Student: Which surface of the target, a PKD domain-containing protein from Kineococcus, does this 74-residue minibinder cover?

Target sequence: MLLPVVTASDLRRLPLSGGLPAVQPGSGRVGINVPVNVYARAEPLTVSATVLGFPVRIRATPVSYTWDFGDGASLGPTRDPGAPYPRMRTTHTYARPGTYAVSLSTTYAGEYSVAGGEWLDIQGTVAVESSPVDLTALAATNVLVAP

Starting binder: MKKIIIKLGDLEIIVEIDKDDKMKIYVGGIVKPFKLDDKIIPFDVKVNGKEIDIIIFKNRLYFFKDDELFSAKL

Predicted complex (target, then binder):
Amino acid sequence: MLLPVVTASDLRRLPLSGGLPAVQPGSGRVGINVPVNVYARAEPLTVSATVLGFPVRIRATPVSYTWDFGDGASLGPTRDPGAPYPRMRTTHTYARPGTYAVSLSTTYAGEYSVAGGEWLDIQGTVAVESSPVDLTALAATNVLVAP
Amino acid sequence: MKKIIIKLGDLEIIVEIDKDDKMKIYVGGIVKPFKLDDKIIPFDVKVNGKEIDIIIFKNRLYFFKDDELFSAKL
Repeated sequence: MLLPVVTASDLRRLPLSGGLPAVQPGSGRVGINVPVNVYARAEPLTVSATVLGFPVRIRATPVSYTWDFGDGASLGPTRDPGAPYPRMRTTHTYARPGTYAVSLSTTYAGEYSVAGGEWLDIQGTVAVESSPVDLTALAATNVLVAP
Repeated sequence: MKKIIIKLGDLEIIVEIDKDDKMKIYVGGIVKPFKLDDKIIPFDVKVNGKEIDIIIFKNRLYFFKDDELFSAKL
């Protein structure tokens, strides 16, 4: 009798997120030469399935992140998902005005358990791309102030 | 103590910075205390039910009004 083996191909079929990228400021409007903070909100996912008549639990855990900032720059792969203010760790700065599509690739590693048995590693990983987040970079108009 | 008043249309932003680089920002009566450093300080405020993005970076305050980005040196 052969027990089911869960593969990276099976892991890829799970409803994995691309990492739910977030930006600050939240409007997605930024100044040229002013950093924007980016971070990922990917979480582990556990699902139950039936494979070859056996109950199987599969869990996918985010293990790395790669950012494409839409201006030719990228960041990663990194294990750091970043963080919102005040503990920001992943920022990017645009040098030119424009609208940029920012995307996140989140890489998942997987484990599975057959009929309540030990958790076994899934060989390989799966990378999932997020939907893009649009950022608009603008030149700022200087406002004169009295000292 | 340094005090900076930014007026643009119906928007008024008042920034007070003490000698220890502690900052207070007043926007529509809302006080936001911060410490000035070389990182960005992003925050949103509501003025008359409208969200306004403010960023502080390298002694400049950036804000949106009417789809334009403005900045003022602090």

Tutor: It covers a largely nonpolar patch around target P25, V34, P35, Y85 and M88, and its last strand pairs with the backbone of target T141 and V143. Everything said here about structures and binding outcomes comes from computed predictions, not measurements. Swaps are always in the binder, and each mutant is compared with the reference, the best design so far.

Student: What does F57→Y/F70→Y do?

Tutor: It ranks level with the start, which stays the reference. Binder Y57 still lies against target V34 and P35, and binder Y70 against target T141 and V143, so the added hydroxyls seem tolerated.

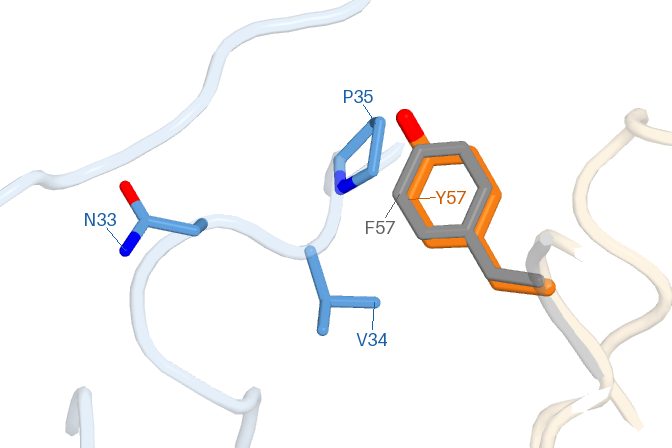
F57→Y beside target V34 and P35, with the old side chain gray, the new one orange and target residues blue. Throughout, dashed lines are the polar contacts of just the one model drawn; the discussion ignores those that don't recur across predictions.

Student: And I40→L/F70→Y?

Tutor: The prediction is essentially unchanged, and neither swap is kept. In a binder loop, L40 retains isoleucine's contact with target M88 but loses target P35. Binder Y70 again keeps phenylalanine's partners.

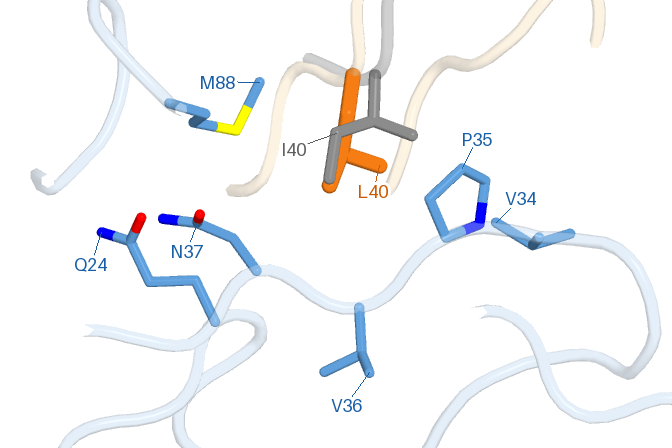
I40→L near target P35 and M88.

Student: What about F57→V/S71→Q?

Tutor: It ranks far lower. The binder can no longer be placed reliably, so its new contacts are unknown. Valine may be too short to cover target V34 and P35, but glutamine could also disturb the strand pairing with target T141 and V143.

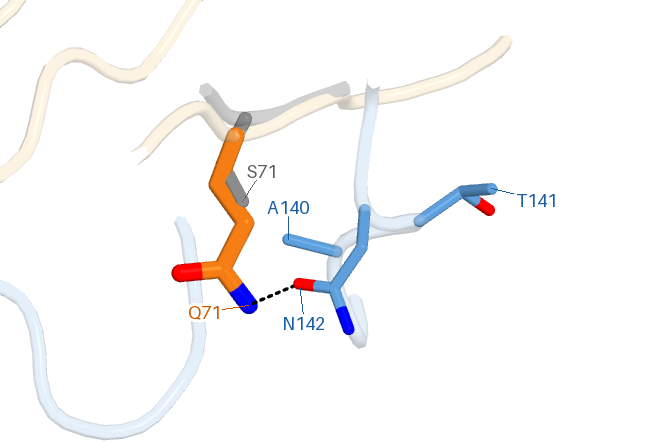
S71→Q beside target A140, T141 and N142.

Student: How does K22→N/I40→L/I55→V fare?

Tutor: It comes out ahead in the prediction and becomes the reference. Binder L40 still meets target P35 and M88, the smaller V55 still meets target P25, and binder position 22 has no lasting contact either way. These unchanged partners don't explain the gain or single out a swap.

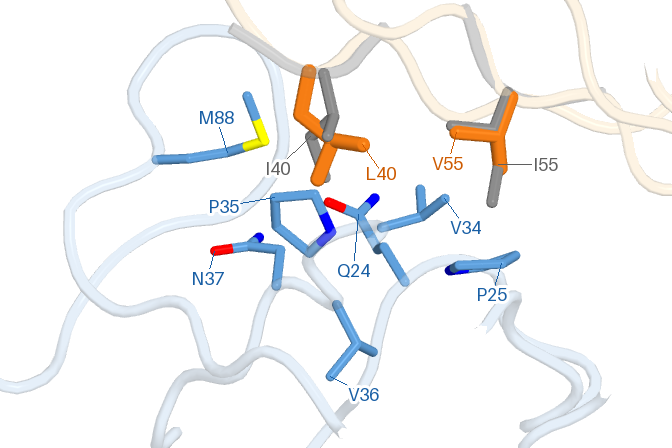
I40→L and I55→V near target P25, P35 and M88.

Student: What happens with I5→E/F57→M?

Tutor: A large predicted loss, with no dependable placement of the binder. Binder I5 only grazes target V145, whereas F57 rests on target V34 and P35. Losing the ring could be costly, as could putting a charge in the first strand.

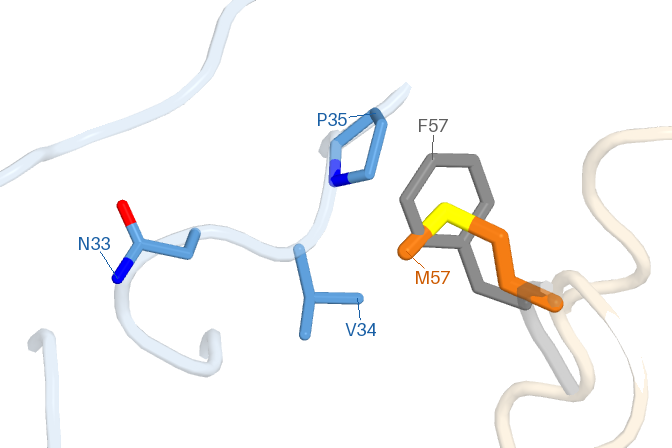
F57→M beside target V34 and P35.

Student: And K3→R/L69→V?

Tutor: It ties with the reference, which stays. Binder R3, like lysine, only brushes the target's tail, and V69 preserves the contacts with target L138 and A140 and the backbone bond to target T141. Elsewhere, gains such as a backbone bond to target A146 may offset losses such as a salt bridge to target R29.

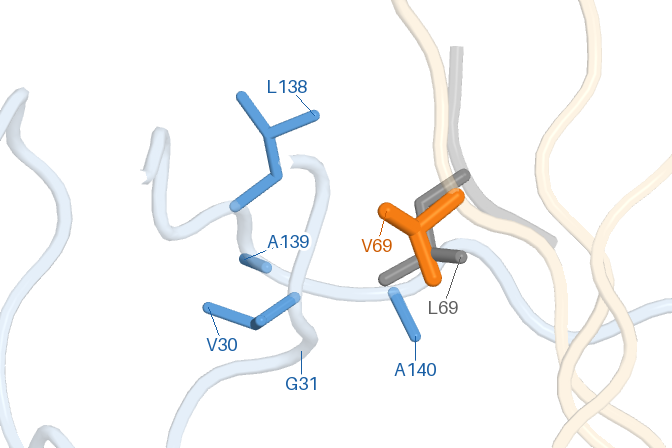
L69→V near target L138 and A140.

Student: What comes of P42→I/F70→Y?

Tutor: This mutant ranks higher, and both swaps are carried forward. Binder I42 keeps target Q24, P25 and M88 but gives up target Y85, and binder D53 loses its salt bridge to target R29. Binder Y70 has unchanged partners and appears in earlier ties, which hints at I42 without isolating it. The contacts show no clear reason, though isoleucine may suit a strand better than proline does.

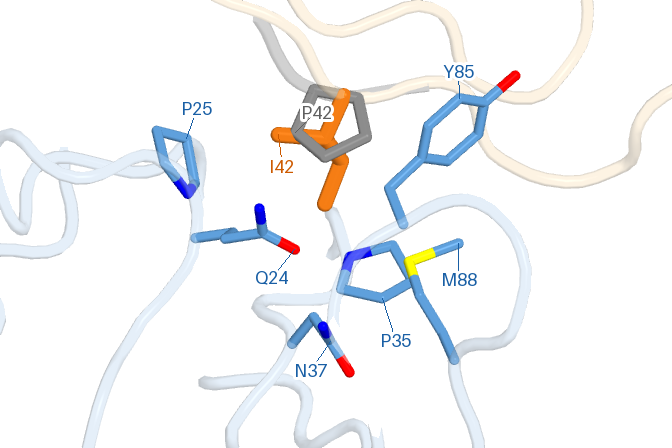
P42→I among target Q24, P25, Y85 and M88.

Student: How about I42→N/D53→E?

Tutor: The pair is expected to hurt badly. Binder N42 trades the contacts with target Q24, P25 and M88 for a backbone hydrogen bond to target Y85. Binder E53 still bonds to target S27 but loses that residue's backbone and target P25. Binder F34 and I41 also leave target Y85, suggesting that the nonpolar patch loosens.

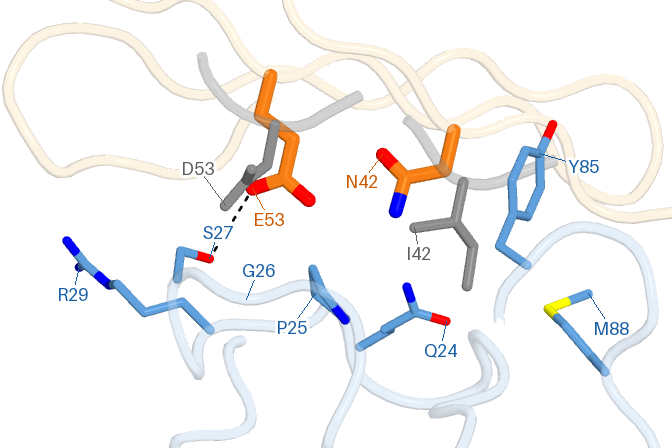
I42→N and D53→E near target P25, S27 and Y85.

Student: And I42→K/L69→Q?

Tutor: It falls far behind in the prediction, with no trustworthy pose to inspect. Binder I42 normally covers target P25 and M88, and L69 covers target L138 and A140. Charged or polar groups probably suit such greasy surfaces poorly, though either swap could be responsible.

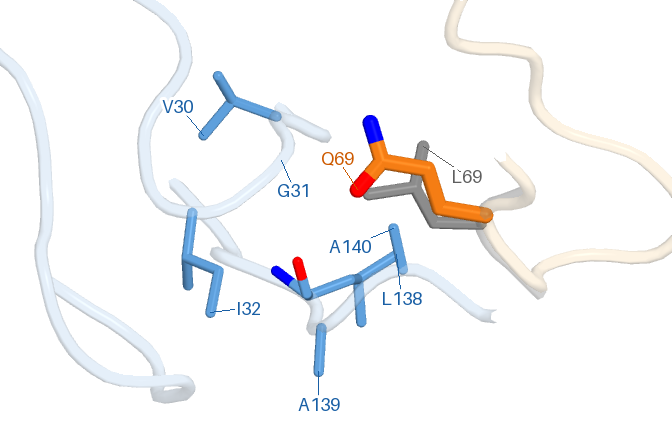
L69→Q near target L138 and A140.

Student: Where does K3→Q/D38→Y/F57→M land?

Tutor: Far lower in the ranking. Binder Q3 stays peripheral, Y38 loses aspartate's faint touch on target Y85, and M57 still reaches target V34 and P35. The contacts explain little, but F57→M recurs in a large loss, suggesting that a flexible chain is a poor substitute for a flat ring.

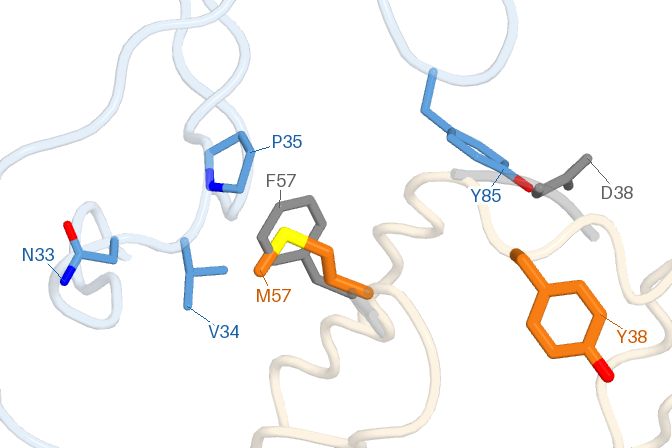
F57→M and D38→Y with target V34, P35 and Y85.

Student: What does M23→L/D38→E give?

Tutor: No real predicted change, so neither is kept. The longer binder E38 hydrogen-bonds to target Y85, which aspartate scarcely reaches, while binder position 23 stays off the interface. A new hydrogen bond need not improve a design.

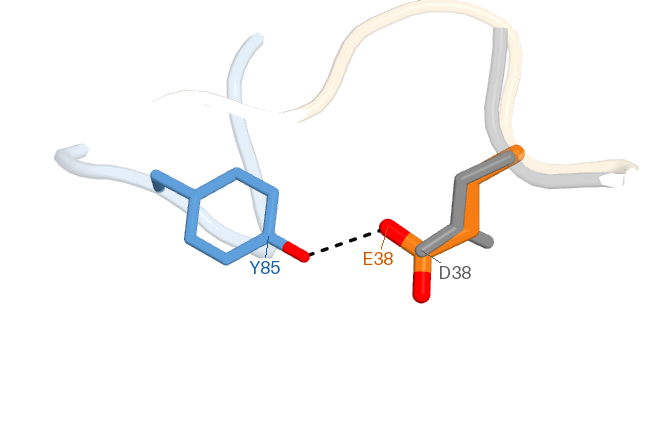
D38→E beside target Y85.

Student: And D53→E/F57→A/F64→M?

Tutor: That is a predicted loss. Binder E53 adds a bond to the backbone of target G26, and M64 keeps target R29 and L138, but A57 loses target P35 and hardly reaches target V34. The missing ring at 57 is the likeliest cause.

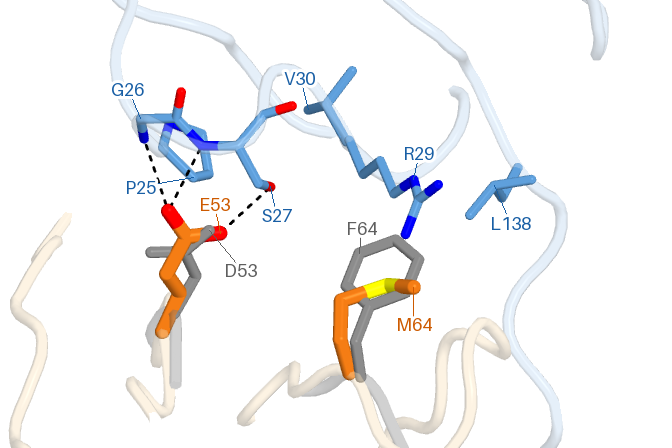
D53→E and F64→M near target G26, S27, R29 and L138.

Student: What about I25→V/D38→E?

Tutor: It brings a predicted gain and becomes the reference. Binder E38 again turns a faint touch on target Y85 into a hydrogen bond, while binder position 25 has no stable contact before or after. Since D38→E ties when paired with M23→L, the accompanying swap seems to matter, perhaps through the binder's own packing.

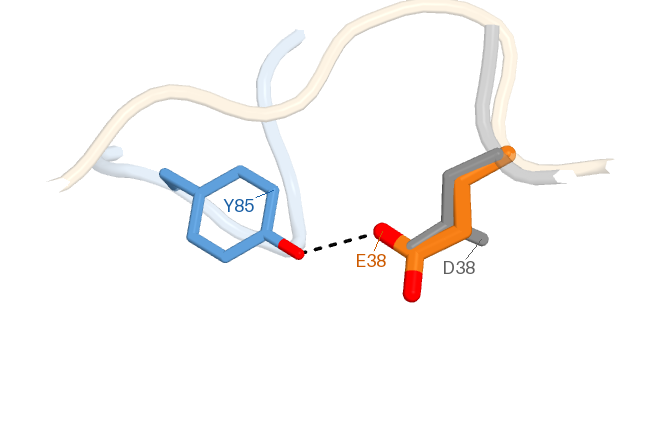
D38→E next to target Y85.

Student: How does K35→N/K46→P/A72→V do?

Tutor: It ranks about the same and is not kept. Binder V72 sits more fully against target V143 and V145 than alanine does, with no evident net benefit. Binder positions 35 and 46 remain outside the interface.

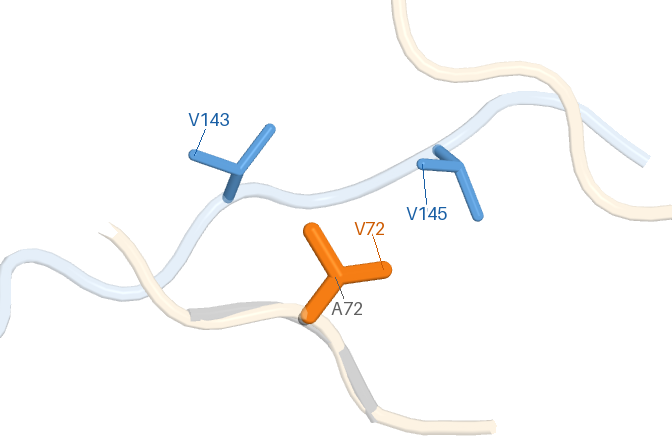
A72→V beside target V143 and V145.

Student: And E38→L/A72→E?

Tutor: This one ranks lower. Binder L38 cannot make the hydrogen bond to target Y85, and E72 only skims target N142, V143 and L144, while binder I4 loses target V145. Both the lost bond and a charge beside a mostly nonpolar stretch could contribute.

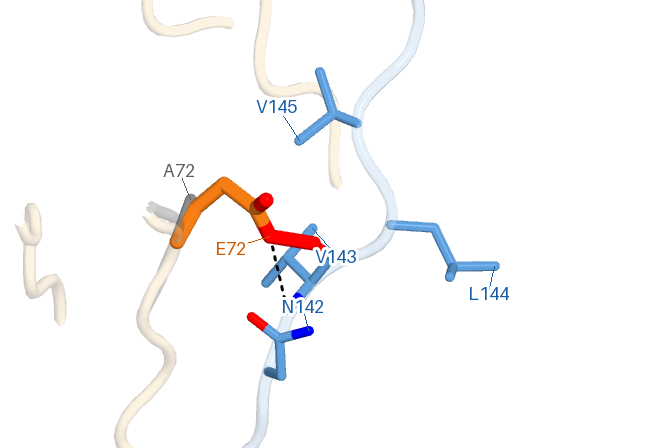
A72→E near target N142, V143, L144 and V145.

Student: What is the result of E38→I/I42→Y/D53→N?

Tutor: A large predicted loss. Binder I38 drops the bond to target Y85, Y42 exchanges target M88 for Y85, and N53 loses the hydrogen bonds to target S27. Binder F34 and I41 also part from target Y85. With so much disturbed, no single swap can be blamed.

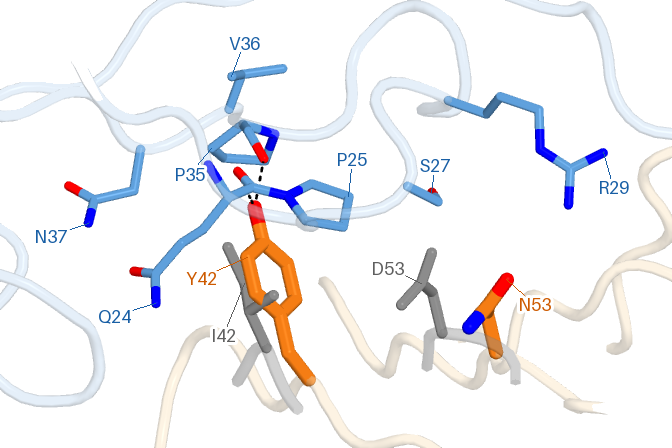
I42→Y and D53→N near target Q24, P25 and S27.

Student: How about K3→R/K7→R/K39→P?

Tutor: The prediction hardly moves, and the reference stands. Binder R3 gains glancing contacts with target A146 and P147, R7 now grazes target A146 as well as V143, and position 39 still has no steady partner. Such marginal contacts appear to count for little.

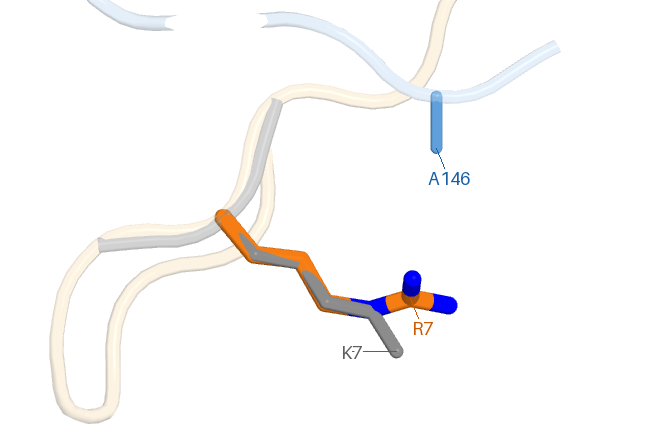
K7→R near target A146.

Student: And I6→E/I42→F?

Tutor: It comes out behind in the prediction. Binder F42 keeps isoleucine's partners and adds target V36, N37 and Y85, so broader contact is no guarantee. Binder E6 brushes target L144 and V145 as well as V143. Its charge may suit that stretch or the binder's fold poorly, or the ring may crowd its site.

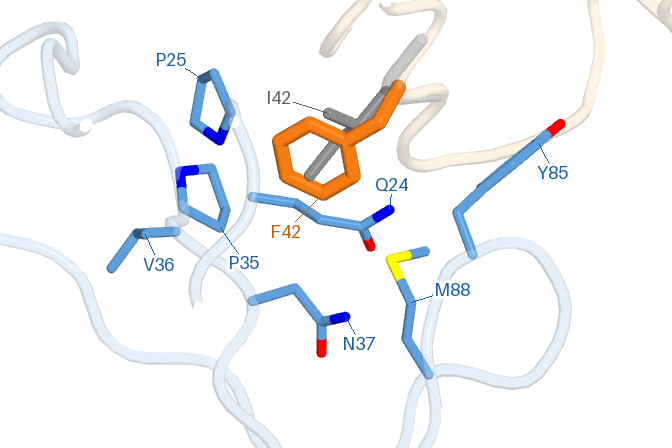
I42→F among target P25, V36, N37, Y85 and M88.

Student: What does F34→M/D67→E/S71→D do?

Tutor: It is expected to hurt. Binder M34 nearly loses phenylalanine's contact with target Y85, while E67 keeps the salt bridge to target R29. Binder D71 preserves the strand pairing and bonds more extensively to target N142, but binder R60 loses its own bond there. Either loss might outweigh the additions.

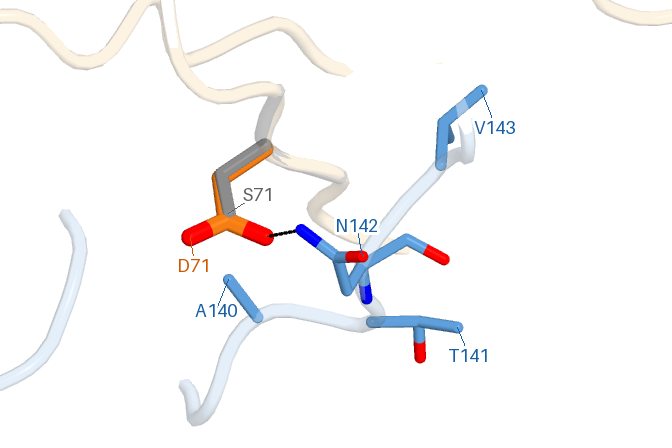
S71→D beside target A140, T141, N142 and V143.

Student: Which design is best overall?

Tutor: The one carrying K22→N/I25→V/D38→E/I40→L/P42→I/I55→V/F70→Y. It ranks far higher than the start, and its interface is predicted with confidence.

Final binder: MKKIIIKLGDLEIIVEIDKDDNMKVYVGGIVKPFKLDEKLIIFDVKVNGKEIDIVIFKNRLYFFKDDELYSAKL

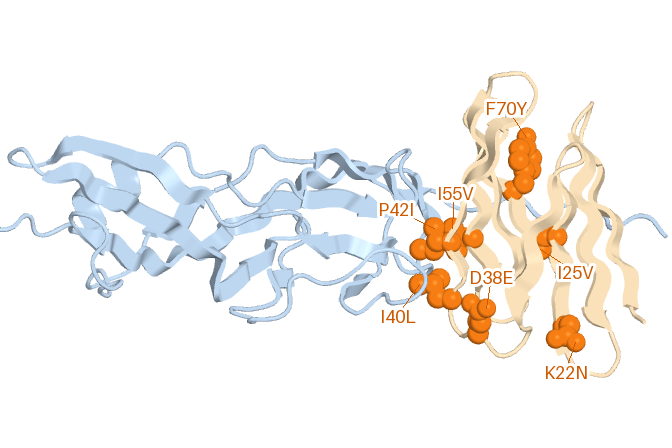
The final complex, with the target pale blue, the binder pale orange and side chains that differ from the start as orange spheres.

Student: So what does this target want from a binder?

Tutor: The predictions favor a nonpolar center: an aromatic ring at binder 57 over target V34 and P35, isoleucine at 42 against target P25 and M88, and aliphatic side chains at 40 and 55. Around target Y85, the best model places binder F34, I41 and a hydrogen-bonding E38. It also pairs binder 69 to 71 with the backbone of target T141 and V143, while binder D53, R60 and D67 make polar links to target S27, N142 and R29, respectively.

Since the swaps come in groups, the cautions are inferences. The predictions disfavor removing the ring at binder 57, putting polar or aromatic side chains at 42, replacing D53, and adding acidic residues at 5, 6, 71 or 72, along the target's mostly nonpolar tail.